Student: What is the target, and what are we starting from?

Tutor: The target is SatD, a SatD family protein from Gammaproteobacteria; the chain here may be one domain of it. The binder is a 67-residue minibinder with a loose N-terminal loop and two helices. Structures and outcomes alike are computer predictions, resting on how a model scores the interface, and nothing here is measured in a lab.

Student: Then here are the two chains, each numbered sequentially from its first residue.
Target sequence: MIGDLVASRRSSLRQQLQEQLKQALDDLNQDRTGLTSPYTITLGDEFQVVYEQADRVFADCLAIAAAVYPVRMRFSLSLGEISTELNPDQALGMDGPAFYQARDGIDQLKRSGELFRLAGLNDAEQPLATGGLGLFSHQLNKWNANRLHILNRLLQDWRVERIAEELNISEQAVYKNINSGGLHAVIRLLTALTQTLNESMRGRAC
Starting binder sequence: HPMPEYNPGYTPADRREYRRGLKIIILEAMTEIIENIARQSPPGDEDDAEIIAYLTAAVARSARRLQ

Computed backbone of the complex, before any changes:
């Protein structure tokens, strides 16, 4: 996956945003489960990562998005081959179709104003992934930090009571976010996409 | 959520059926998200109207391919 900051060229906040991004990635790298290559800054406002499995992809993306809020993140996921040796220490010095597709996805997101793109699925699955992530991007562009955090924790099977305590808000406010954001439907979408990616990766690991 | 725990006879047909089920779940989730956007959208929100119209057509095309 390749991710980058939206509108990162504003000099007054750029260094602070880069530090926030770096800290978020360092925190995620504390647990290497499901990573082939860790989250790695490629430029000050761009990162790369290689997953062994897709289980953490969407929860991690939401954690990163929440950490840089109110600035937005673009996330381009690609399922594809890596033509070079894998680097378990840094997501650097690698190349292949996975990286070409992910970079092309960033360019498409810059043109569309969307936040999430996935490439490399089969012809029957790809239009559904594109449409579903388009809907998700539309929702993300309207959400505040609390809703990002709530979705992130729900993807990790946290109970509402625990989420409310962490955010220092009422349980009623958490339920209102779930209902207003349609978060149960979003979770079903992201989980089905995760398992679709895992099924595709199972064929590649051979 | 969970994958089948263990299936030593997990065949290409089993895998294809599982992936078909995932496509149906994605389609159903997209429909619910569209319905929620429509319910929450303030009158005259052009961005919500445009995305709903665009993605409704994409969903309908994908649903026909599942038949």
């Amino acid at each position: 996956m390749i991710g980058d900051l939206v509108a990162s060229r504003r000099s007054s906040l750029r260094q602070q945003l880069q530090e926030q991004l770096k800290q978020a990635l360092d925190d995620l790298n504390q647990d290497r489960t499901g990573l082939t290559s860790p989250y790695t800054i490629t430029l000050g406002d761009e990162f790369q990562v290689v997953y062994e499995q897709a289980d953490r992809v969407f929860a991690d993306c939401l954690a990163i998005a929440a950490a840089v809020y109110p600035v937005r993140m673009r996330f381009s996921l690609s399922l594809g081959e890596i033509s070079t040796e894998l680097n378990p220490d840094q997501a650097l010095g690698m190349d292949g179709p996975a990286f070409y597709q992910a970079r092309d996805g960033i360019d498409q997101l810059k043109r569309s104003g969307e936040l999430f793109r996935l490439a490399g699925l089969n012809d029957a699955e790809q239009p559904l992934a594109t449409g579903g992530l388009g809907l998700f991007s539309h929702q993300l562009n309207k959400w505040n930090a609390n809703r990002l955090h709530i979705l992130n924790r729900l993807l990790q099977d946290w109970r509402v009571e625990r989420i409310a305590e962490e955010l220092n808000i009422s349980e009623q406010a958490v339920y209102k976010n779930i209902n207003s954001g349609g978060l149960h439907a979003v979770i079903r979408l992201l989980t089905a996409l995760t398992q679709t990616l895992n099924e595709s990766m199972r064929g590649r690991a051979c | 959520h969970p994958m089948p725990e263990y299936n030593p006879g997990y065949t290409p047909a089993d895998r294809r059926e599982y992936r078909r089920g995932l496509k149906i779940i994605i389609l159903e989730a997209m429909t619910e998200i569209i319905e929620n956007i429509a319910r929450q959208s303030p009158p005259g929100d052009e961005d919500d109207a445009e995305i709903i119209a665009y993605l409704t057509a994409a969903v309908a095309r994908s649903a026909r391919r599942l038949q």

Student: What does the target's site look like?

Tutor: It is mostly helical, with a greasy centre and a charged rim. L128, L135, V186, L189, A192 and L193 of the target form the greasy part, and G131 and G132 leave little side chain in the way beside it. Around them sit charged residues: E125, K142, R188, E199 and R202. In the starting model, the binder's first helix does most of the work. Its L22, I26, M30, I33 and I34 cover the greasy part, while R15, R19 and E32 pair with target charges. The second helix adds I51 and L55, plus D48 near the target's H138 and K142.

Student: Start with that second helix. What does D48→Y do?

Tutor: It scores level with the parent, so the parent stays as it is. D48 hydrogen-bonds to the target's H138 and forms a salt bridge with its K142. Y48 gives up both but lies against K142 and hydrogen-bonds to it, while the binder's nearby D45 loses its own salt bridge to K142. A likely reading is that the tyrosine's new contact with K142 offsets the lost charge pairing.

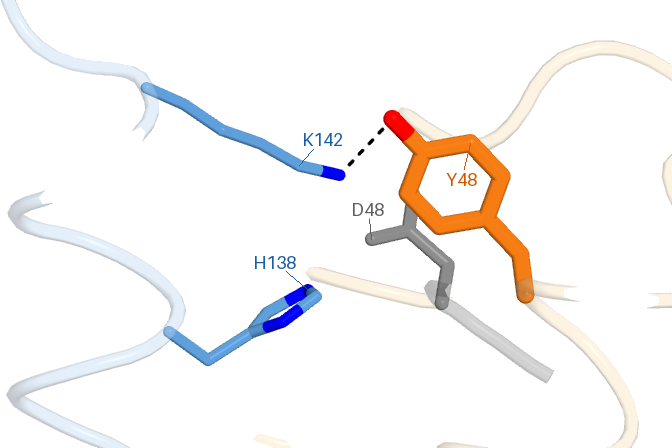
D48→Y in close-up, with the old side chain in gray, the new one in orange and the target's H138 and K142 in blue. These views use one predicted model apiece and draw its polar contacts as dashes; the text follows the consensus of the predictions, so the two can differ.

Student: Next, the N-terminal loop: M3→Y?

Tutor: No real change in predicted binding, and the parent is kept. M3 only grazes the target's E199 and R202, and Y3 only grazes Q195. Neither side chain has a firm hold, which probably explains why adding an aromatic ring matters so little.

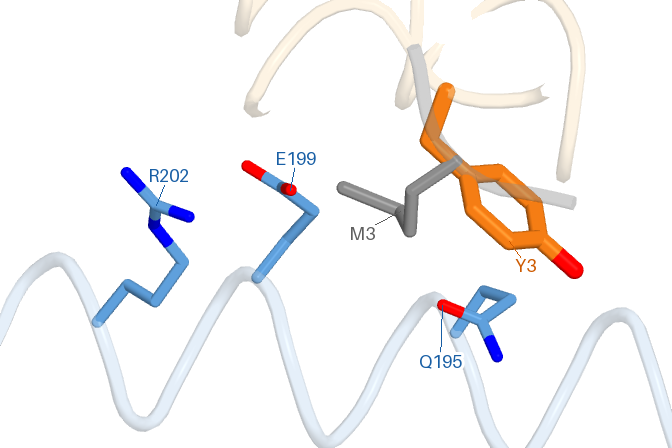
M3→Y in close-up, with the target's Q195, E199 and R202.

Student: Y10 is in that loop too, and it hydrogen-bonds to the target's E199. What about Y10→R?

Tutor: The prediction is again a tie, so Y10 stays. The hydrogen bond to E199 disappears, and R10 ends up near the target's R202, positive beside positive. The binder's R15 also comes to rest against R202. One would expect the like charges to cost something, yet the score doesn't move, so this loop position probably carries little weight.

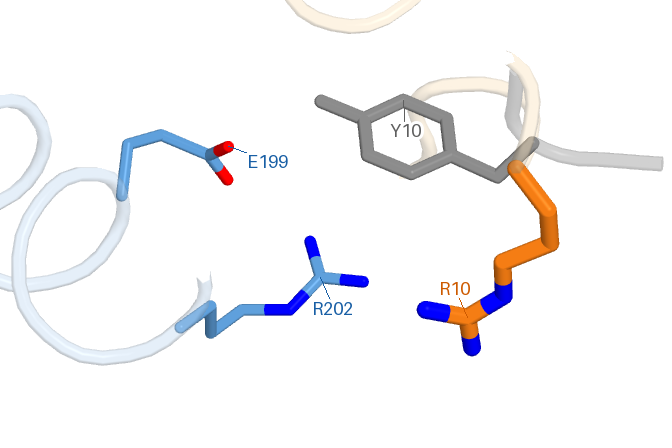
Y10→R in close-up, with the target's E199 and R202.

Student: Now two changes together on the first helix, L22→Q and N36→V?

Tutor: The pair scores about the same as the parent and isn't carried forward. L22 lies against the target's A192, Q195 and T196; Q22 keeps the first two and loses T196. N36 hydrogen-bonds through its side chain to the backbone of the target's S180, whereas V36 rests on G182 instead. Elsewhere M3 gains contacts with N198 and R202, and D45 loses its salt bridge to K142. Since the two changes come together, we can't tell whether both are neutral or one hides the other's effect.

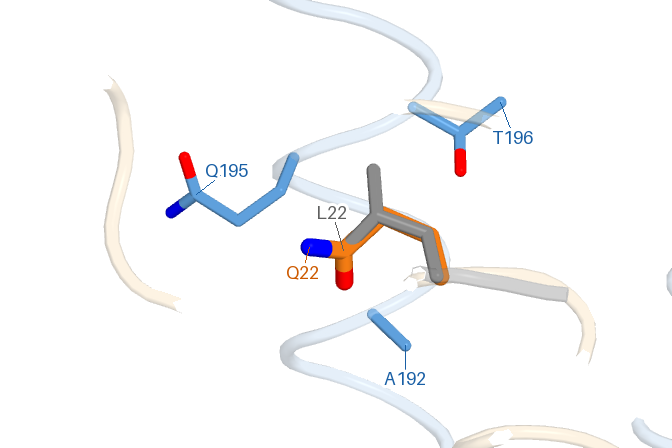
L22→Q, from the round that pairs it with N36→V, with the target's A192, Q195 and T196.

Student: Further along that helix, I37→L?

Tutor: It comes out even with the parent, which stays. I37 touches the target's Q139; L37 turns to H138, and the binder's I33 picks up Q139. A few contacts drop out: D45 with K142, L55 with G131 and S62 with L128. Leucine and isoleucine are the same size and equally greasy, so a small effect is unsurprising.

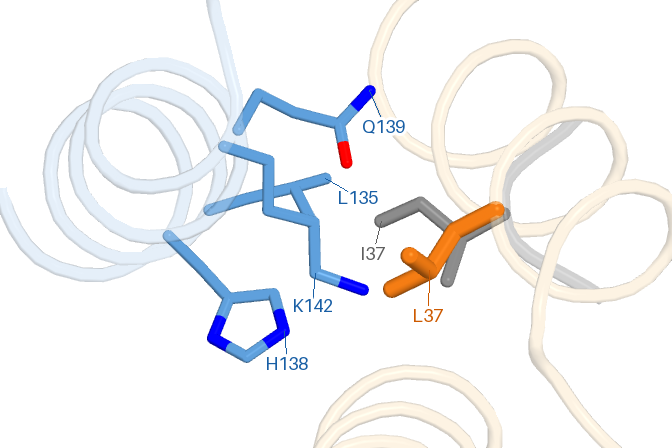
I37→L in close-up, with the target's L135, H138, Q139 and K142.

Student: Back to the loop. Does Y10→Q behave differently from Y10→R?

Tutor: No, it also matches the parent, and Y10 remains. Q10 has no lasting contact with the target at all, so the hydrogen bond to E199 is simply gone. With both replacements level, the inference is that the model gives that bond little value.

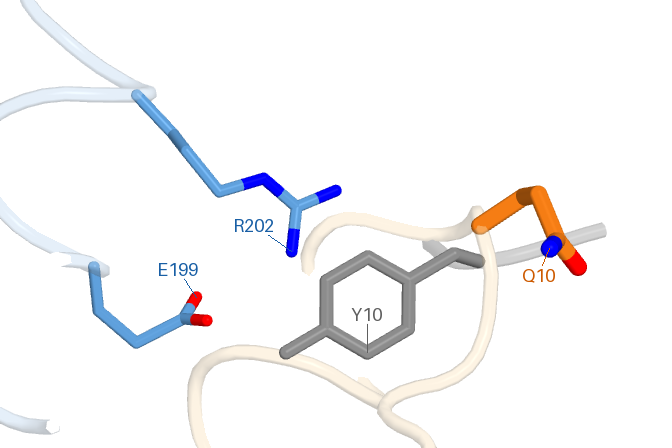
Y10→Q in close-up, with the target's E199 and R202.

Student: E32 on the first helix makes a salt bridge with the target's R188. What about E32→V?

Tutor: This one is predicted to bind about as well as the parent, with no gain to carry forward. V32 still rests on the target's A185 but can't pair with R188. In the new model the binder's E28 forms a salt bridge with R188 instead, which probably makes up for the loss.

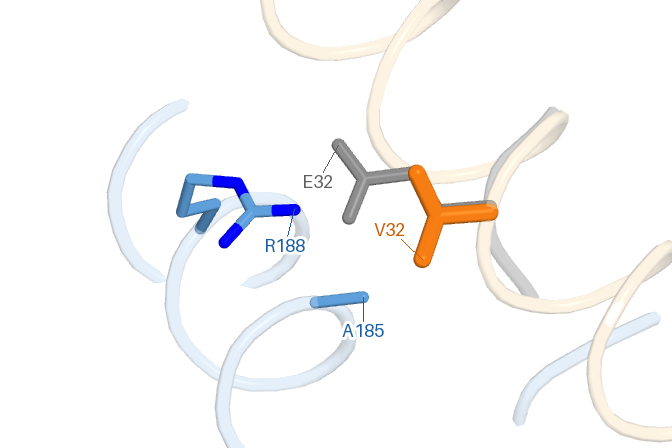
E32→V in close-up, with the target's A185 and R188.

Student: And D47→A, at the start of the second helix?

Tutor: Nothing separates it from the parent, so D47 stays for now. Both aspartate and alanine only skim the target's H138. M3 gains a contact with R202, and D45 loses its salt bridge to K142. A side chain with so little contact probably has little to lose when it is trimmed.

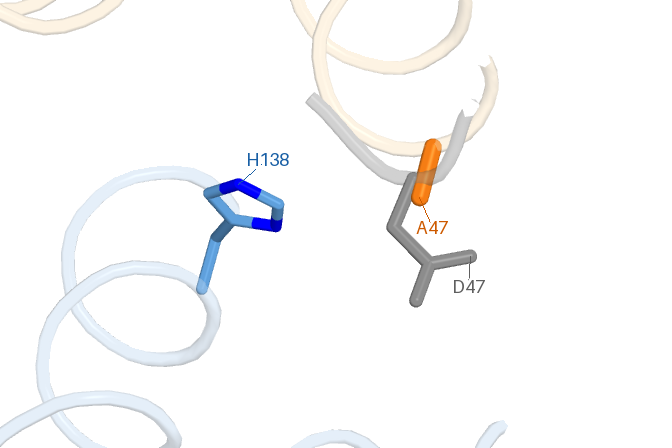
D47→A in close-up, with the target's H138.

Student: I33 sits in the greasy centre. What happens with I33→V?

Tutor: It holds level, and the parent keeps its isoleucine. I33 covers the target's L135, A185, V186 and L189; V33 keeps all but L189, and N36 gains a contact with G182. Valine is one carbon smaller but just as nonpolar, which fits a small loss of contact with no visible penalty.

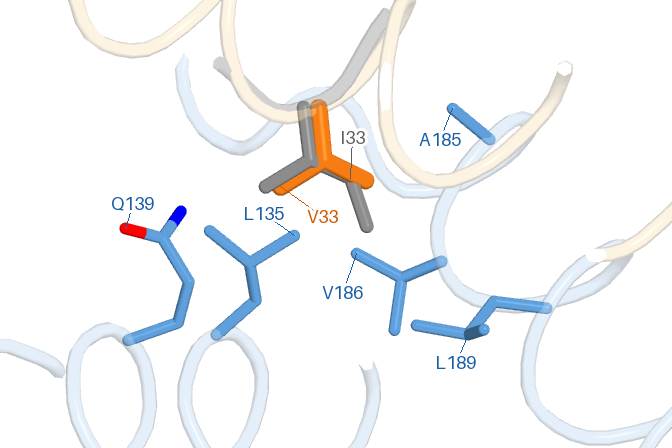
I33→V in close-up, with the target's L135, Q139, A185, V186 and L189.

Student: R15 pairs with the target's E199. What about R15→S?

Tutor: Another tie, and R15 stays. The arginine forms a salt bridge with E199 and also hydrogen-bonds to its backbone. S15 has no charge to offer, but it still hydrogen-bonds to E199, and the binder's Y10 now lies against the same residue. Those contacts may cover for the lost salt bridge.

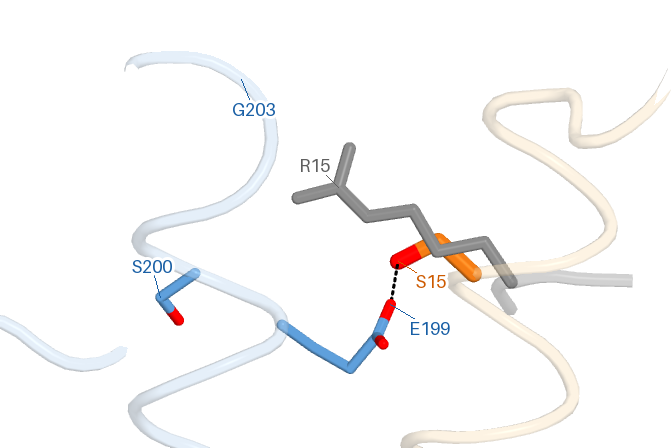
R15→S in close-up, with the target's E199, S200 and G203.

Student: Position 37 again, this time with a polar side chain: I37→Q?

Tutor: The score stays where it was, and so does the parent. Q37 hydrogen-bonds to the target's Q139, where I37 only rests on it, and I33 reaches Q139 as well. D45 loses K142, and L55 loses G131. Glutamine can satisfy a polar neighbour that isoleucine can't, which may balance its poorer fit with greasy surroundings.

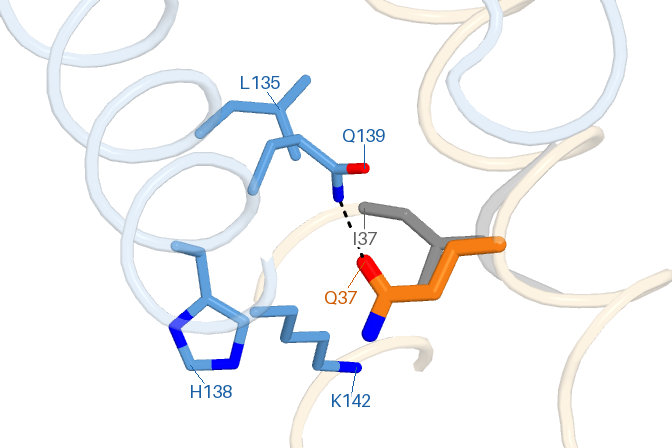
I37→Q in close-up, with the target's L135, H138, Q139 and K142.

Student: A58 is on the second helix and has no steady contact with the target. What does A58→V do?

Tutor: It is predicted to boost binding, and it becomes the new parent. The contacts hardly say why: V58 just reaches the target's P127, and nothing else of note shifts. Valine is larger and greasier than alanine, so a little extra nonpolar surface near P127 may help, but that is a tentative reading.

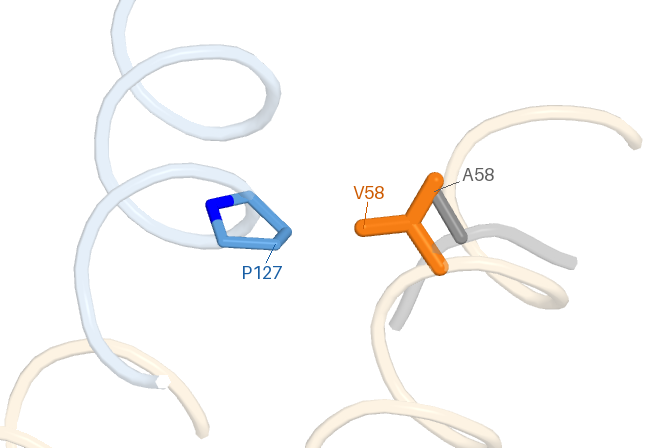
A58→V in close-up, with the target's P127.

Student: With V58 in place, what about H1→S and D47→A together?

Tutor: The pair scores above the parent, and both changes are carried forward. H1 only brushes the target's Q195, and S1 touches nothing steadily. A47 skims H138 much as D47 does, and D45 loses its salt bridge to K142. So the contacts don't explain the gain. D47→A alone is level on the starting design, but H1→S is never tried alone, and V58 is now present too. The credit stays with the pair.

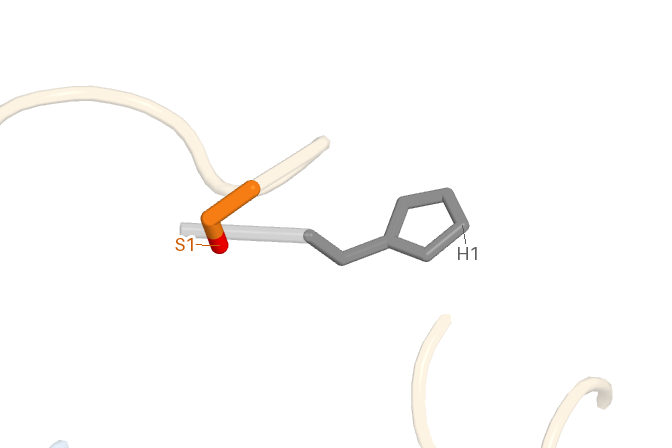
H1→S, from the round that pairs it with D47→A, with no target residue close enough to be drawn.

Student: M30 sits mid-helix, against the target's G131, G132 and L135. What about M30→H?

Tutor: It is predicted to diminish binding by a wide margin, so M30 stays. The contact list wouldn't warn you: H30 keeps all three neighbours, adds L128, and hydrogen-bonds to the backbones of L128 and G132. The likely trouble is polarity, since histidine brings a polar ring to a place where methionine offers a flexible, nonpolar chain. More contacts do not guarantee a better score.

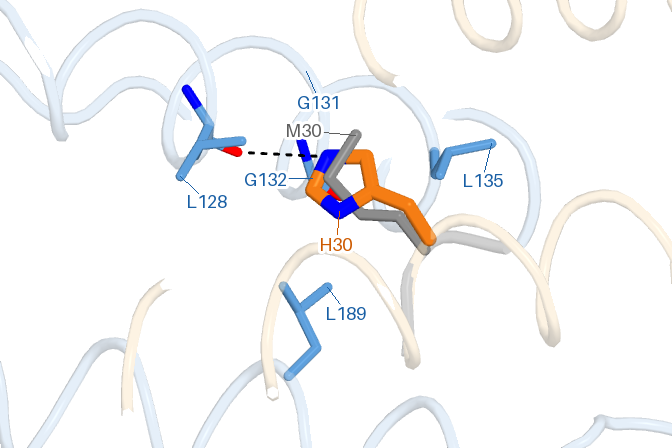
M30→H in close-up, with the target's L128, G131, G132, L135 and L189.

Student: On the second helix, S62 touches the target's L128. What about S62→Q?

Tutor: It scores above the parent and becomes the new one, joining V58, S1 and A47. Q62 keeps L128 and adds P127. The binder's I51 also gains L135, while K23 loses A124. Glutamine is longer than serine, so its extra reach across P127 and L128 is a plausible reason.

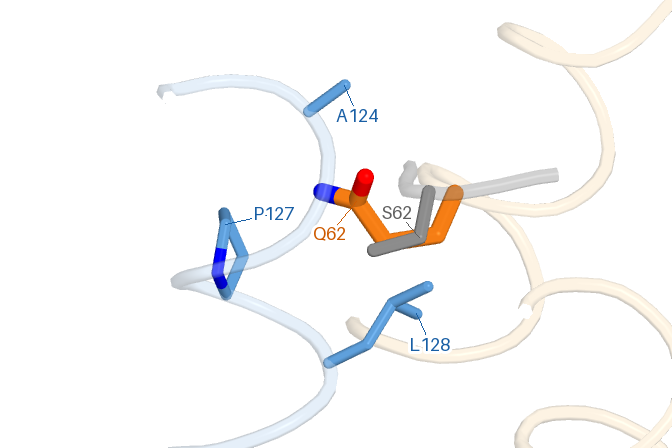
S62→Q in close-up, with the target's A124, P127 and L128.

Student: And M30→G, on that parent?

Tutor: Predicted binding falls far below the parent, and M30 is kept. G30 has no side chain, so the contacts with G131 and G132 go and only a faint touch on L135 remains. I51 loses L135 too, though K23 regains A124 and I37 reaches H138. The simplest inference is that the lost bulk leaves the greasy patch poorly covered.

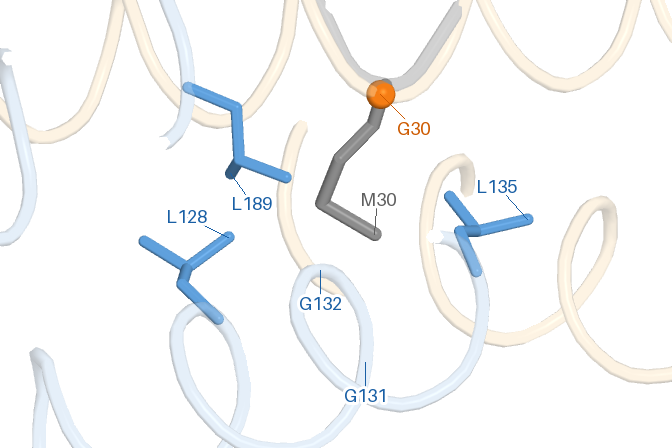
M30→G in close-up, with the target's L128, G131, G132, L135 and L189.

Student: So which design comes out best?

Tutor: The one carrying H1→S, D47→A, A58→V and S62→Q. It is predicted to bind far better than the starting design, and the model is confident of the interface. Whether it truly binds is unknown.
Final binder sequence: SPMPEYNPGYTPADRREYRRGLKIIILEAMTEIIENIARQSPPGDEADAEIIAYLTAVVARQARRLQ

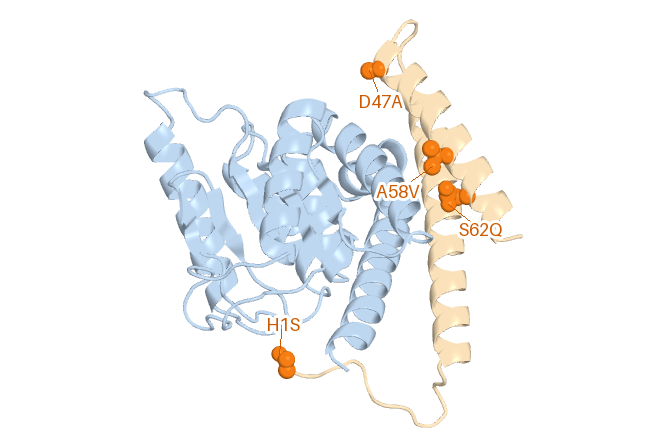
The whole final complex, with the target in pale blue, the binder in pale orange and the side chains that differ from the start as orange spheres.

Student: What does this target want from a binder, then?

Tutor: The predictions favor a first helix that lays a nonpolar face on the target's greasy centre. Position 30 is the clearest case: keep methionine, long and nonpolar, against G131, G132 and L135, and avoid both histidine and glycine. I26, I33 and I34 cover the neighbouring greasy residues. Valine is tolerated at 33, while 26 and 34 are never tested, so keeping them nonpolar is a sensible default rather than a shown need.

Student: And the charged rim?

Tutor: It looks forgiving. Single changes at 10, 15, 32 and 48 all come out level, often with another contact filling in. Matching charges, such as R15 with E199 or E32 with R188, remain reasonable, but no one of those pairs appears essential. Position 37 takes isoleucine, leucine or glutamine equally well.

Student: Where is there room to improve?

Tutor: On the second helix, facing P127 and L128. The predictions favor valine at 58 and a longer polar side chain, glutamine, at 62. Serine at 1 with alanine at 47 also helps as a pair, for reasons the contacts don't show. So protect the nonpolar centre, M30 above all, and look for gains at the edges, where the starting side chains are small or barely engaged.